# Side-chain changes in a minibinder against an EthD domain-containing protein

The binder covered a mostly helical surface of an EthD domain-containing protein from Hypoxylaceae, with strand and loop residues completing the site.

Target sequence: MVGQQLIKYTLEHYRKEGVSEEGFLKWFQEVHIPHGVPVLKKHGITKYAVHVRLPKVAEAFGAELKQFRPTWEVSAADLVLEYYMEDLNMIKSALADPEWNAKAVRGQEDWVDAERSTIHIGYEIVYLEGGKIVNA

Starting binder, 92 residues: SSVSSESNKRLLKKLIKLVKKIRKKVGLKELEKMKKKGVFDKELVSHIIKAIKKYKDPEKAAKEILKYANKDKDARFLAWRFIQVIQFLYPD

Backbone model:
């Protein structure tokens, strides 16, 4: 296995107008995750993690950051979803599975602002893990 | 709850591109397969297929799809999701 480069598919979601941050996270964790994760497992996704926004921390740190990085902005995305796979076809096959539509896409219409969702696709290369320098 | 004129203009622009991509790259046979297998919402996909078959002009087909998308918030959400899924599966 050359390089141990995993494909990382990153998706940003924003909550719909009028949806609270607390309600959005509760729906995501209690409804979306239990229904969607088994489908991702079936299609060979090797890791699926979420970066949950900490609004008060993000705002406070953003204000401090502006003092020496004035052009940098803290992203307002409510969720950053991170999918890891050996082959991009694994996420493509998940998206083409009718079970994904039925269990993961349906239900989002009350919670997610579909127009604002964004994607980043690339390789993840790890250089420091568990306090140890690797691949460097 | 009211959908703005600017929001409709953005969605219409994307739907025109969707219609063109379906005709040039995806194909109606593939959309029929998606509908049959339940890959995406059957009612939305069925309406898209019907609009594309009914109108040769991509803009007229897209306006028909927009009319369906504007029937409720669920249809509008699904239209945006379908645009995004097709763009991912069939990039430019």
């Amino acid at each position: 296995m050359v390089g141990q480069q995993l494909i990382k598919y990153t998706l940003e979601h924003y909550r719909k107008e009028g949806v609270s941050e607390e309600g959005f996270l509760k729906w995501f964790q209690e409804v979306h995750i239990p229904h969607g994760v088994p489908v991702l497992k079936k299609h060979g996704i090797t890791k699926y993690a979420v970066h949950v926004r900490l609004p008060k921390v993000a705002e406070a740190f953003g204000a401090e950051l502006k003092q020496f990085r004035p052009t940098w902005e803290v992203s307002a995305a409510d969720l950053v979803l991170e999918y890891y796979m050996e082959d991009l076809n694994m996420i493509k096959s998940a998206l083409a599975d009718p079970e994904w539509n039925a269990k993961a896409v349906r239900g989002q219409e009350d919670w997610v602002d579909a127009e604002r969702s964004t994607i980043h696709i690339g390789y993840e290369i790890v250089y420091l893990e568990g306090g140890k320098i690797v691949n460097a | 709850s009211s959908v703005s004129s600017e929001s409709n203009k953005r969605l219409l622009k994307k739907l025109i591109k969707l219609v063109k991509k379906i005709r040039k790259k995806v194909g109606l046979k593939e959309l029929e397969k998606m509908k049959k297998k339940g890959v995406f919402d059957k009612e939305l996909v069925s309406h898209i297929i019907k609009a594309i078959k009914k109108y040769k002009d991509p803009e007229k087909a897209a306006k028909e799809i927009l009319k369906y998308a504007n029937k409720d918030k669920d249809a509008r959400f699904l239209a945006w999701r379908f645009i995004q899924v097709i763009q991912f599966l069939y990039p430019d």

All structures and binding effects were predicted by computation, and none was measured. Each mutation was made in the working design, the best binder up to that point.

## Gln84→His

Gln84→His, in binder helix 5, improved predicted binding and was kept. The starting binder could not be placed reliably on the target, whereas the mutant docked with His84 hydrogen-bonded to the backbone of target Ala114. That bond may have helped position the helix.

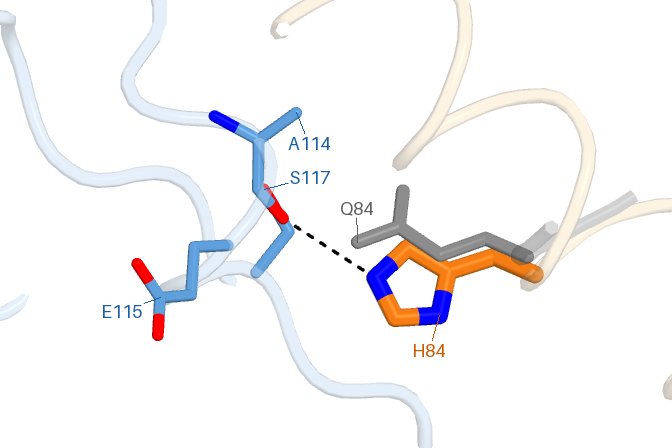
Gln84→His near target Ala114, Glu115 and Ser117, with the old side chain gray, the new one orange and target residues blue. Throughout, dashed lines are the polar contacts of just the one model drawn; the description keeps to bonds found in a majority of the models.

## Arg10→Tyr

With Arg10→Tyr in helix 1, predicted affinity fell sharply. Arginine had formed a salt bridge with target Glu115, which neutral tyrosine could not replace. This loss may explain why the mutant had no dependable binding mode.

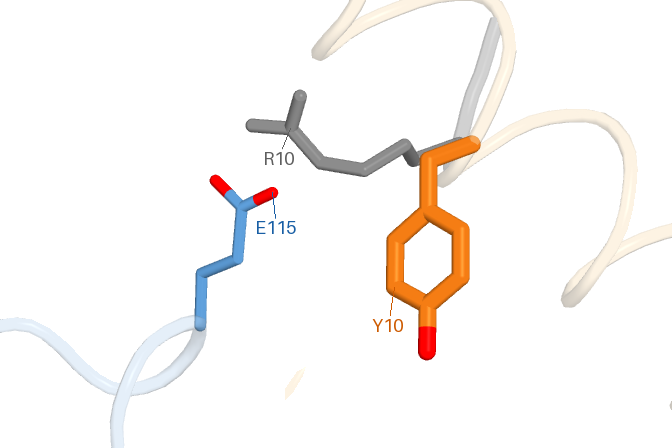
Arg10→Tyr overlaid on the earlier design's pose, beside target Glu115.

## Lys73→Trp

Lys73→Trp in helix 5 made a much poorer predicted binder. Lysine had paired with target Asp110, and the mutant's placement became uncertain. A bulky, uncharged ring probably suited this acidic patch badly.

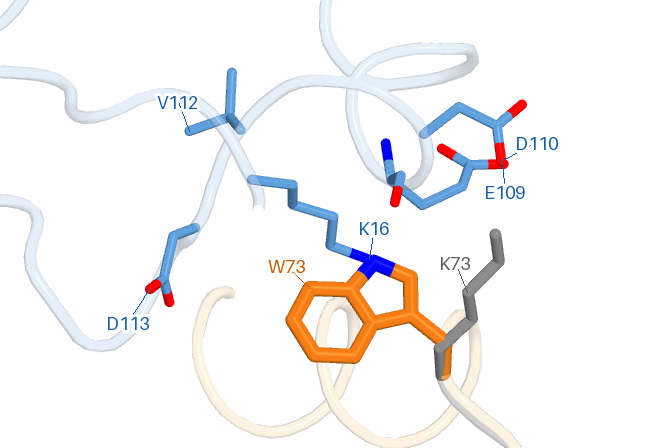
Lys73→Trp overlaid on the earlier design's pose, near target Glu109, Asp110 and Asp113.

## Val39→Ile

The loop mutant Val39→Ile came out far behind in the prediction. Valine had rested against target Ala96, but no convincing complex emerged with isoleucine. The spot may have lacked room for even one more carbon.

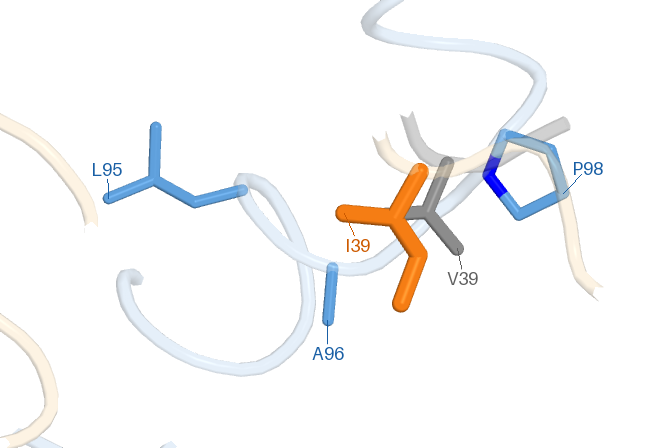
Val39→Ile with target Leu95, Ala96 and Pro98.

## Pro91→Leu

Predicted affinity rose with Pro91→Leu, which joined the working design. Proline, in the binder's terminal loop, had made no lasting target contact, while leucine grazed target Leu88 and Lys92. The added nonpolar contact or a freer backbone may have outweighed the loss of the salt bridge between binder Lys73 and target Asp110.

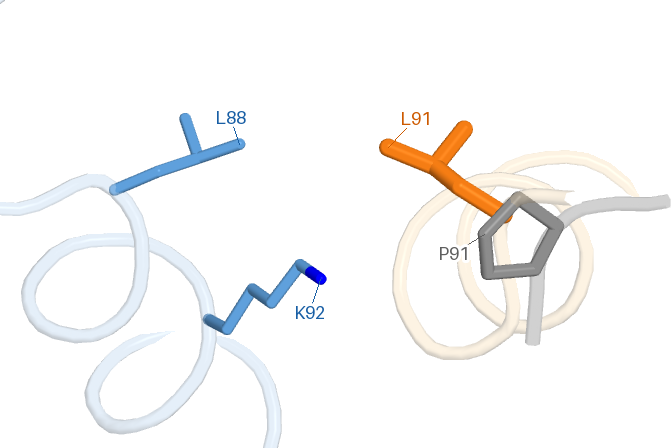
Pro91→Leu with target Leu88 and Lys92.

## Phe88→Met

Phe88→Met in helix 5 left predicted binding about unchanged, so phenylalanine stayed. Its ring lay against a largely hydrophobic target patch of Tyr9, Leu88, Ile91, Lys92, Leu95 and Ile121. Methionine reached all of these except Ile91, suggesting that the patch did not require an aromatic ring.

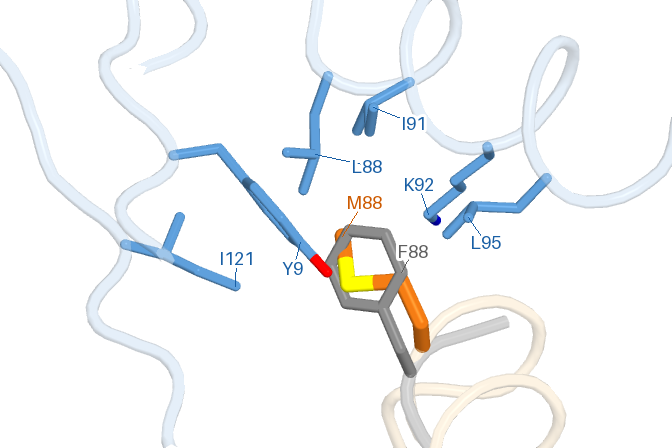
Phe88→Met among target Tyr9, Leu88, Ile91, Lys92, Leu95 and Ile121.

## Arg10→Asn

Arg10→Asn was predicted to be harmful. The short, neutral asparagine lost the salt bridge to target Glu115 and found no stable partner. Binder Arg76 paired with that glutamate instead, but apparently did not compensate fully.

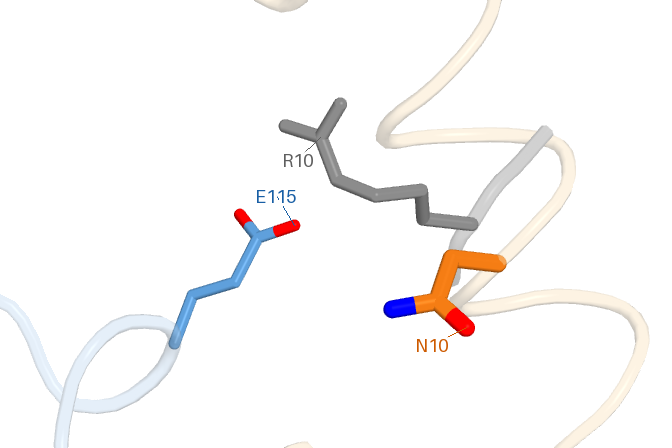
Arg10→Asn beside target Glu115.

## Trp80→Asp

Trp80→Asp in helix 5 greatly reduced predicted binding. Tryptophan had covered target Ala114 and Glu115, whereas the mutant could not be docked reliably. Aspartate probably did harm both by removing a broad packing surface and by bringing negative charge near the glutamate.

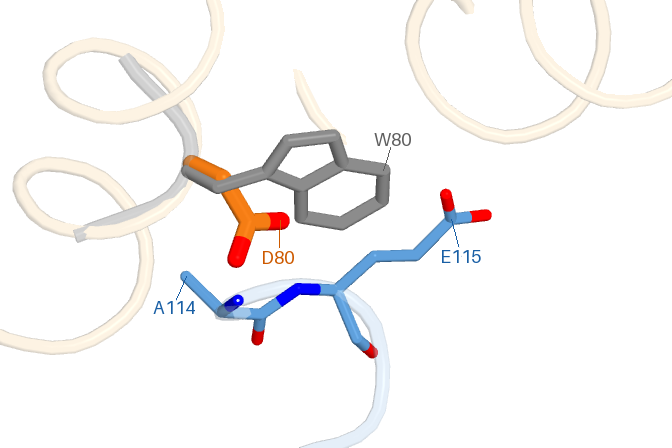
Trp80→Asp overlaid on the earlier design's pose, with target Ala114 and Glu115.

## Asp74→Lys

Asp74→Lys in helix 5 gave a far better predicted binder and was carried forward. Aspartate had sat close to the like charges of target Glu109 and Asp110. Lysine kept the contact with Glu109, and binder Phe77 gained one with target Val112. Although lysine formed no salt bridge, reversing the charge probably turned repulsion into attraction.

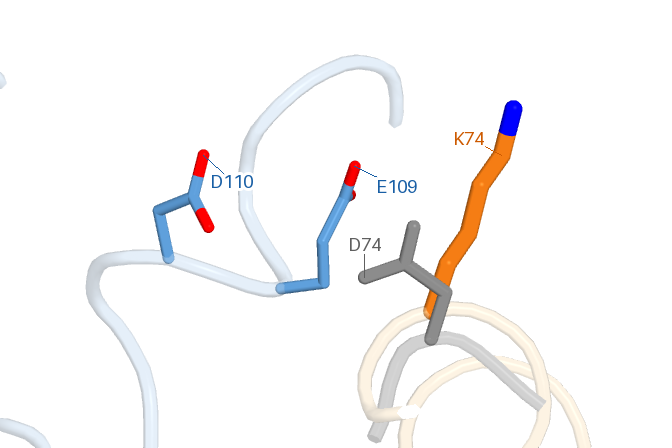
Asp74→Lys with target Glu109 and Asp110.

## Arg10→Tyr with Leu91 and Lys74 present

Repeated in the updated working design, Arg10→Tyr lowered predicted affinity. This time the complex held together, but tyrosine made no persistent contact, and binder Arg76 took over the salt bridge to target Glu115.

Elsewhere, binder Arg81 gained a hydrogen bond to the backbone of target Leu95, and binder Leu89 met target Ala96. Binder Phe77 and Trp80 lost touch with target Val112 and Ala114, respectively. These shifts suggested that Arg10 helped set how the whole binder sat.

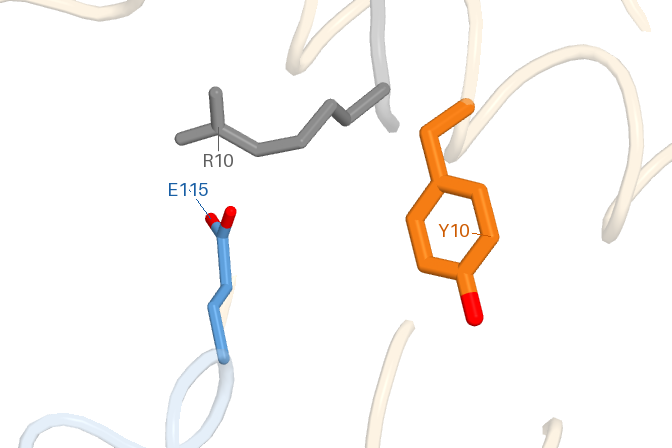
Arg10→Tyr beside target Glu115.

## Lys74→Tyr

Predicted affinity fell steeply with Lys74→Tyr. Tyrosine still leaned on target Glu109, but binder Phe77 parted from target Val112. Since both acidic and neutral residues trailed lysine here, the positive charge itself probably mattered.

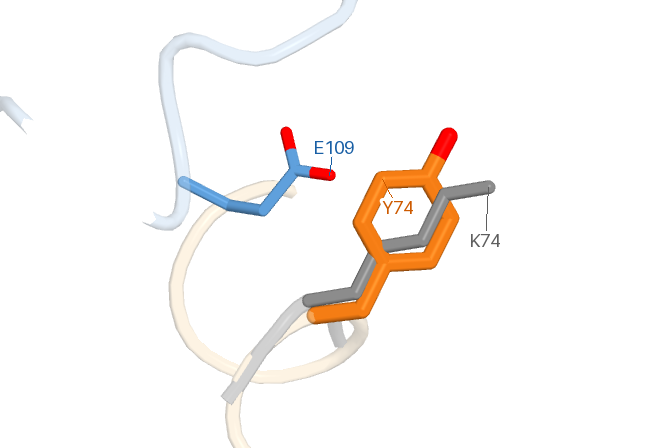
Lys74→Tyr beside target Glu109.

## Phe40→Ile

The loop mutation Phe40→Ile was predicted to be very harmful. Both side chains only brushed target Asn101, so their direct contacts did not explain the result. Binder Phe77 lost its contact with target Val112, hinting that the ring of Phe40 supported the interface indirectly.

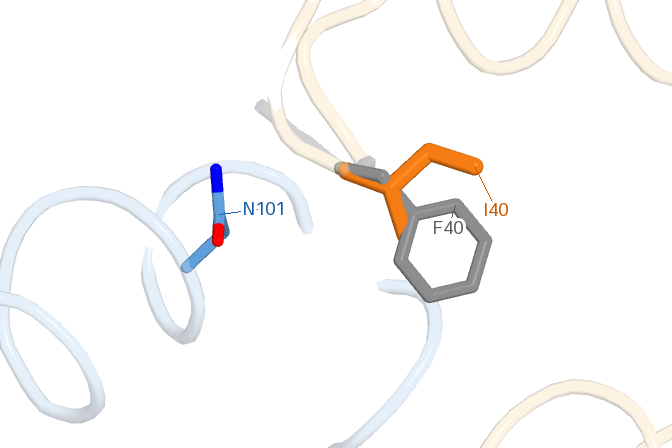
Phe40→Ile beside target Asn101.

## Phe88→Tyr

Phe88→Tyr came out behind in the prediction. Tyrosine touched the same target residues as phenylalanine, leaving no lost contact to blame. One possible cost was placing its hydroxyl in nonpolar surroundings, where hydrogen bonds to water are hard to replace.

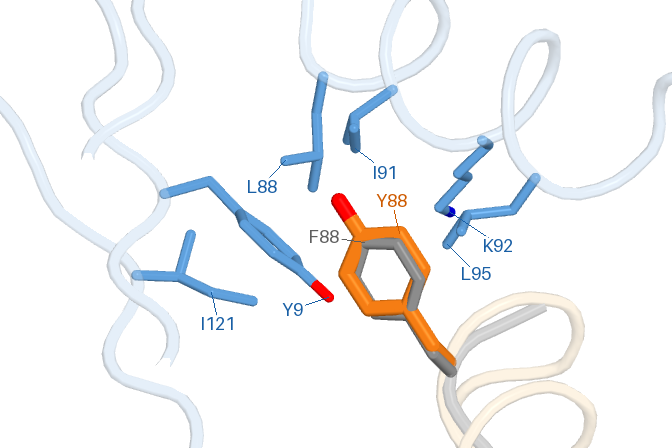
Phe88→Tyr among target Tyr9, Leu88, Ile91, Lys92, Leu95 and Ile121.

## Phe77→Ala

Predicted binding was much reduced by Phe77→Ala in helix 5. The ring had spanned target Gln108, Glu109, Val112 and Ala114, while alanine reached only Glu109. A methyl group was apparently too small to cover this surface, where even polar residues offered carbon atoms to pack against.

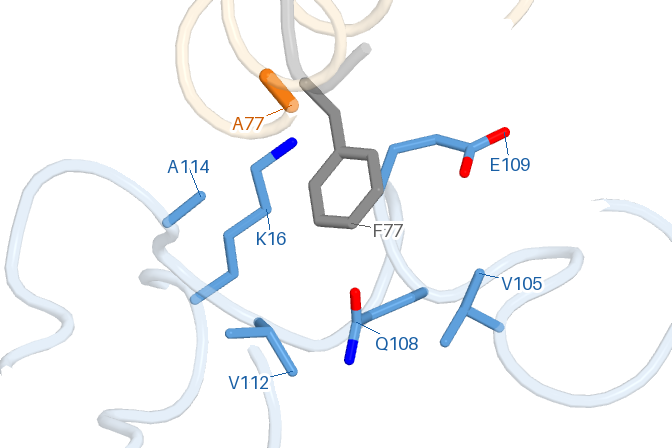
Phe77→Ala near target Gln108, Glu109, Val112 and Ala114.

## Phe88→Ile

Phe88→Ile came out ahead in the prediction and entered the working design. Isoleucine kept target Tyr9 and Leu95, gave up the ring's other partners and reached target Ile119. Its compact, branched shape may have fitted the patch better despite a narrower reach.

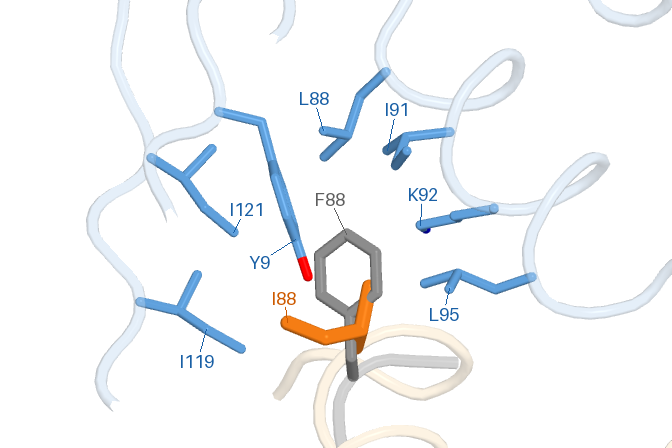
Phe88→Ile near target Tyr9, Leu95, Ile119 and Ile121.

## Lys9→Glu

Lys9→Glu in helix 1 was predicted to be harmless, but offered no clear gain and was not kept. Neither residue engaged the target consistently, which probably explained why even a charge reversal mattered so little.

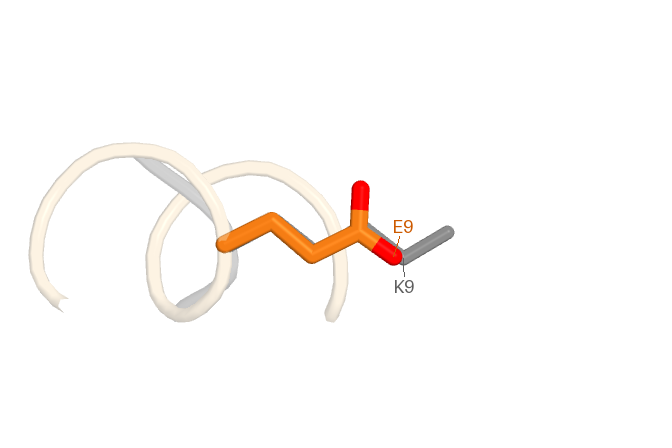
Lys9→Glu, with no target residue close enough to draw.

## Ile88→Ser

Ile88→Ser yielded a poorer predicted binder. Serine formed a hydrogen bond to target Tyr9 in place of isoleucine's packing against target Tyr9, Leu95 and Ile119. The polar bond seemingly did not repay the lost hydrophobic contact.

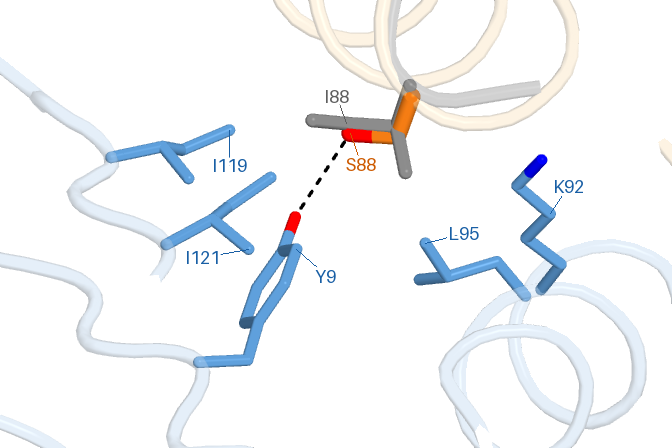
Ile88→Ser near target Tyr9, Leu95 and Ile119.

## Asp74→Lys/Gln84→His/Phe88→Ile/Pro91→Leu

The best design combined Asp74→Lys/Gln84→His/Phe88→Ile/Pro91→Leu. It was a far better predicted binder than the start, and its interface was modelled with confidence.

Final sequence: SSVSSESNKRLLKKLIKLVKKIRKKVGLKELEKMKKKGVFDKELVSHIIKAIKKYKDPEKAAKEILKYANKDKKARFLAWRFIHVIQILYLD

Binder helix 5 supplied most of the interface, with Lys73 again paired with target Asp110. Binder Ser7 and Arg10 held target Glu115, and the backbone of binder Gly38 hydrogen-bonded to target Asn101. His84 and Leu91 were not among the binder's main contacts in this model, so the reasons for their benefit remained tentative.

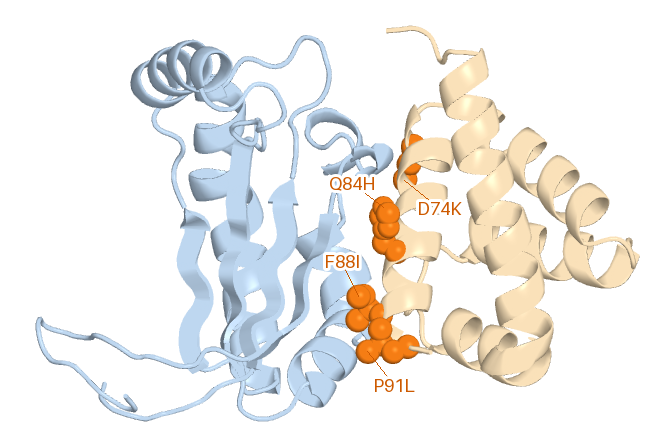
The final complex, with the target pale blue, the binder pale orange and side chains that differ from the start as orange spheres.

## What the target wants from a binder

The predictions favored positive charge facing target Glu109, Asp110 and Glu115, supplied by binder Lys74, Lys73 and Arg10. They also favored large aromatic side chains at binder positions 77 and 80, over the target surface around Val112 and Ala114. Against target Tyr9 and Leu95, binder position 88 did best with a nonpolar residue, especially isoleucine. Histidine at 84 and leucine at 91 were preferred to the starting residues.

The predictions argued against acidic residues at binder positions 74 and 80, neutral replacements for the basic interface residues, a small side chain at 77 and hydroxyl groups at 88. In the binder's loop they favored keeping Val39 and Phe40, where even another hydrophobic residue sharply reduced predicted binding.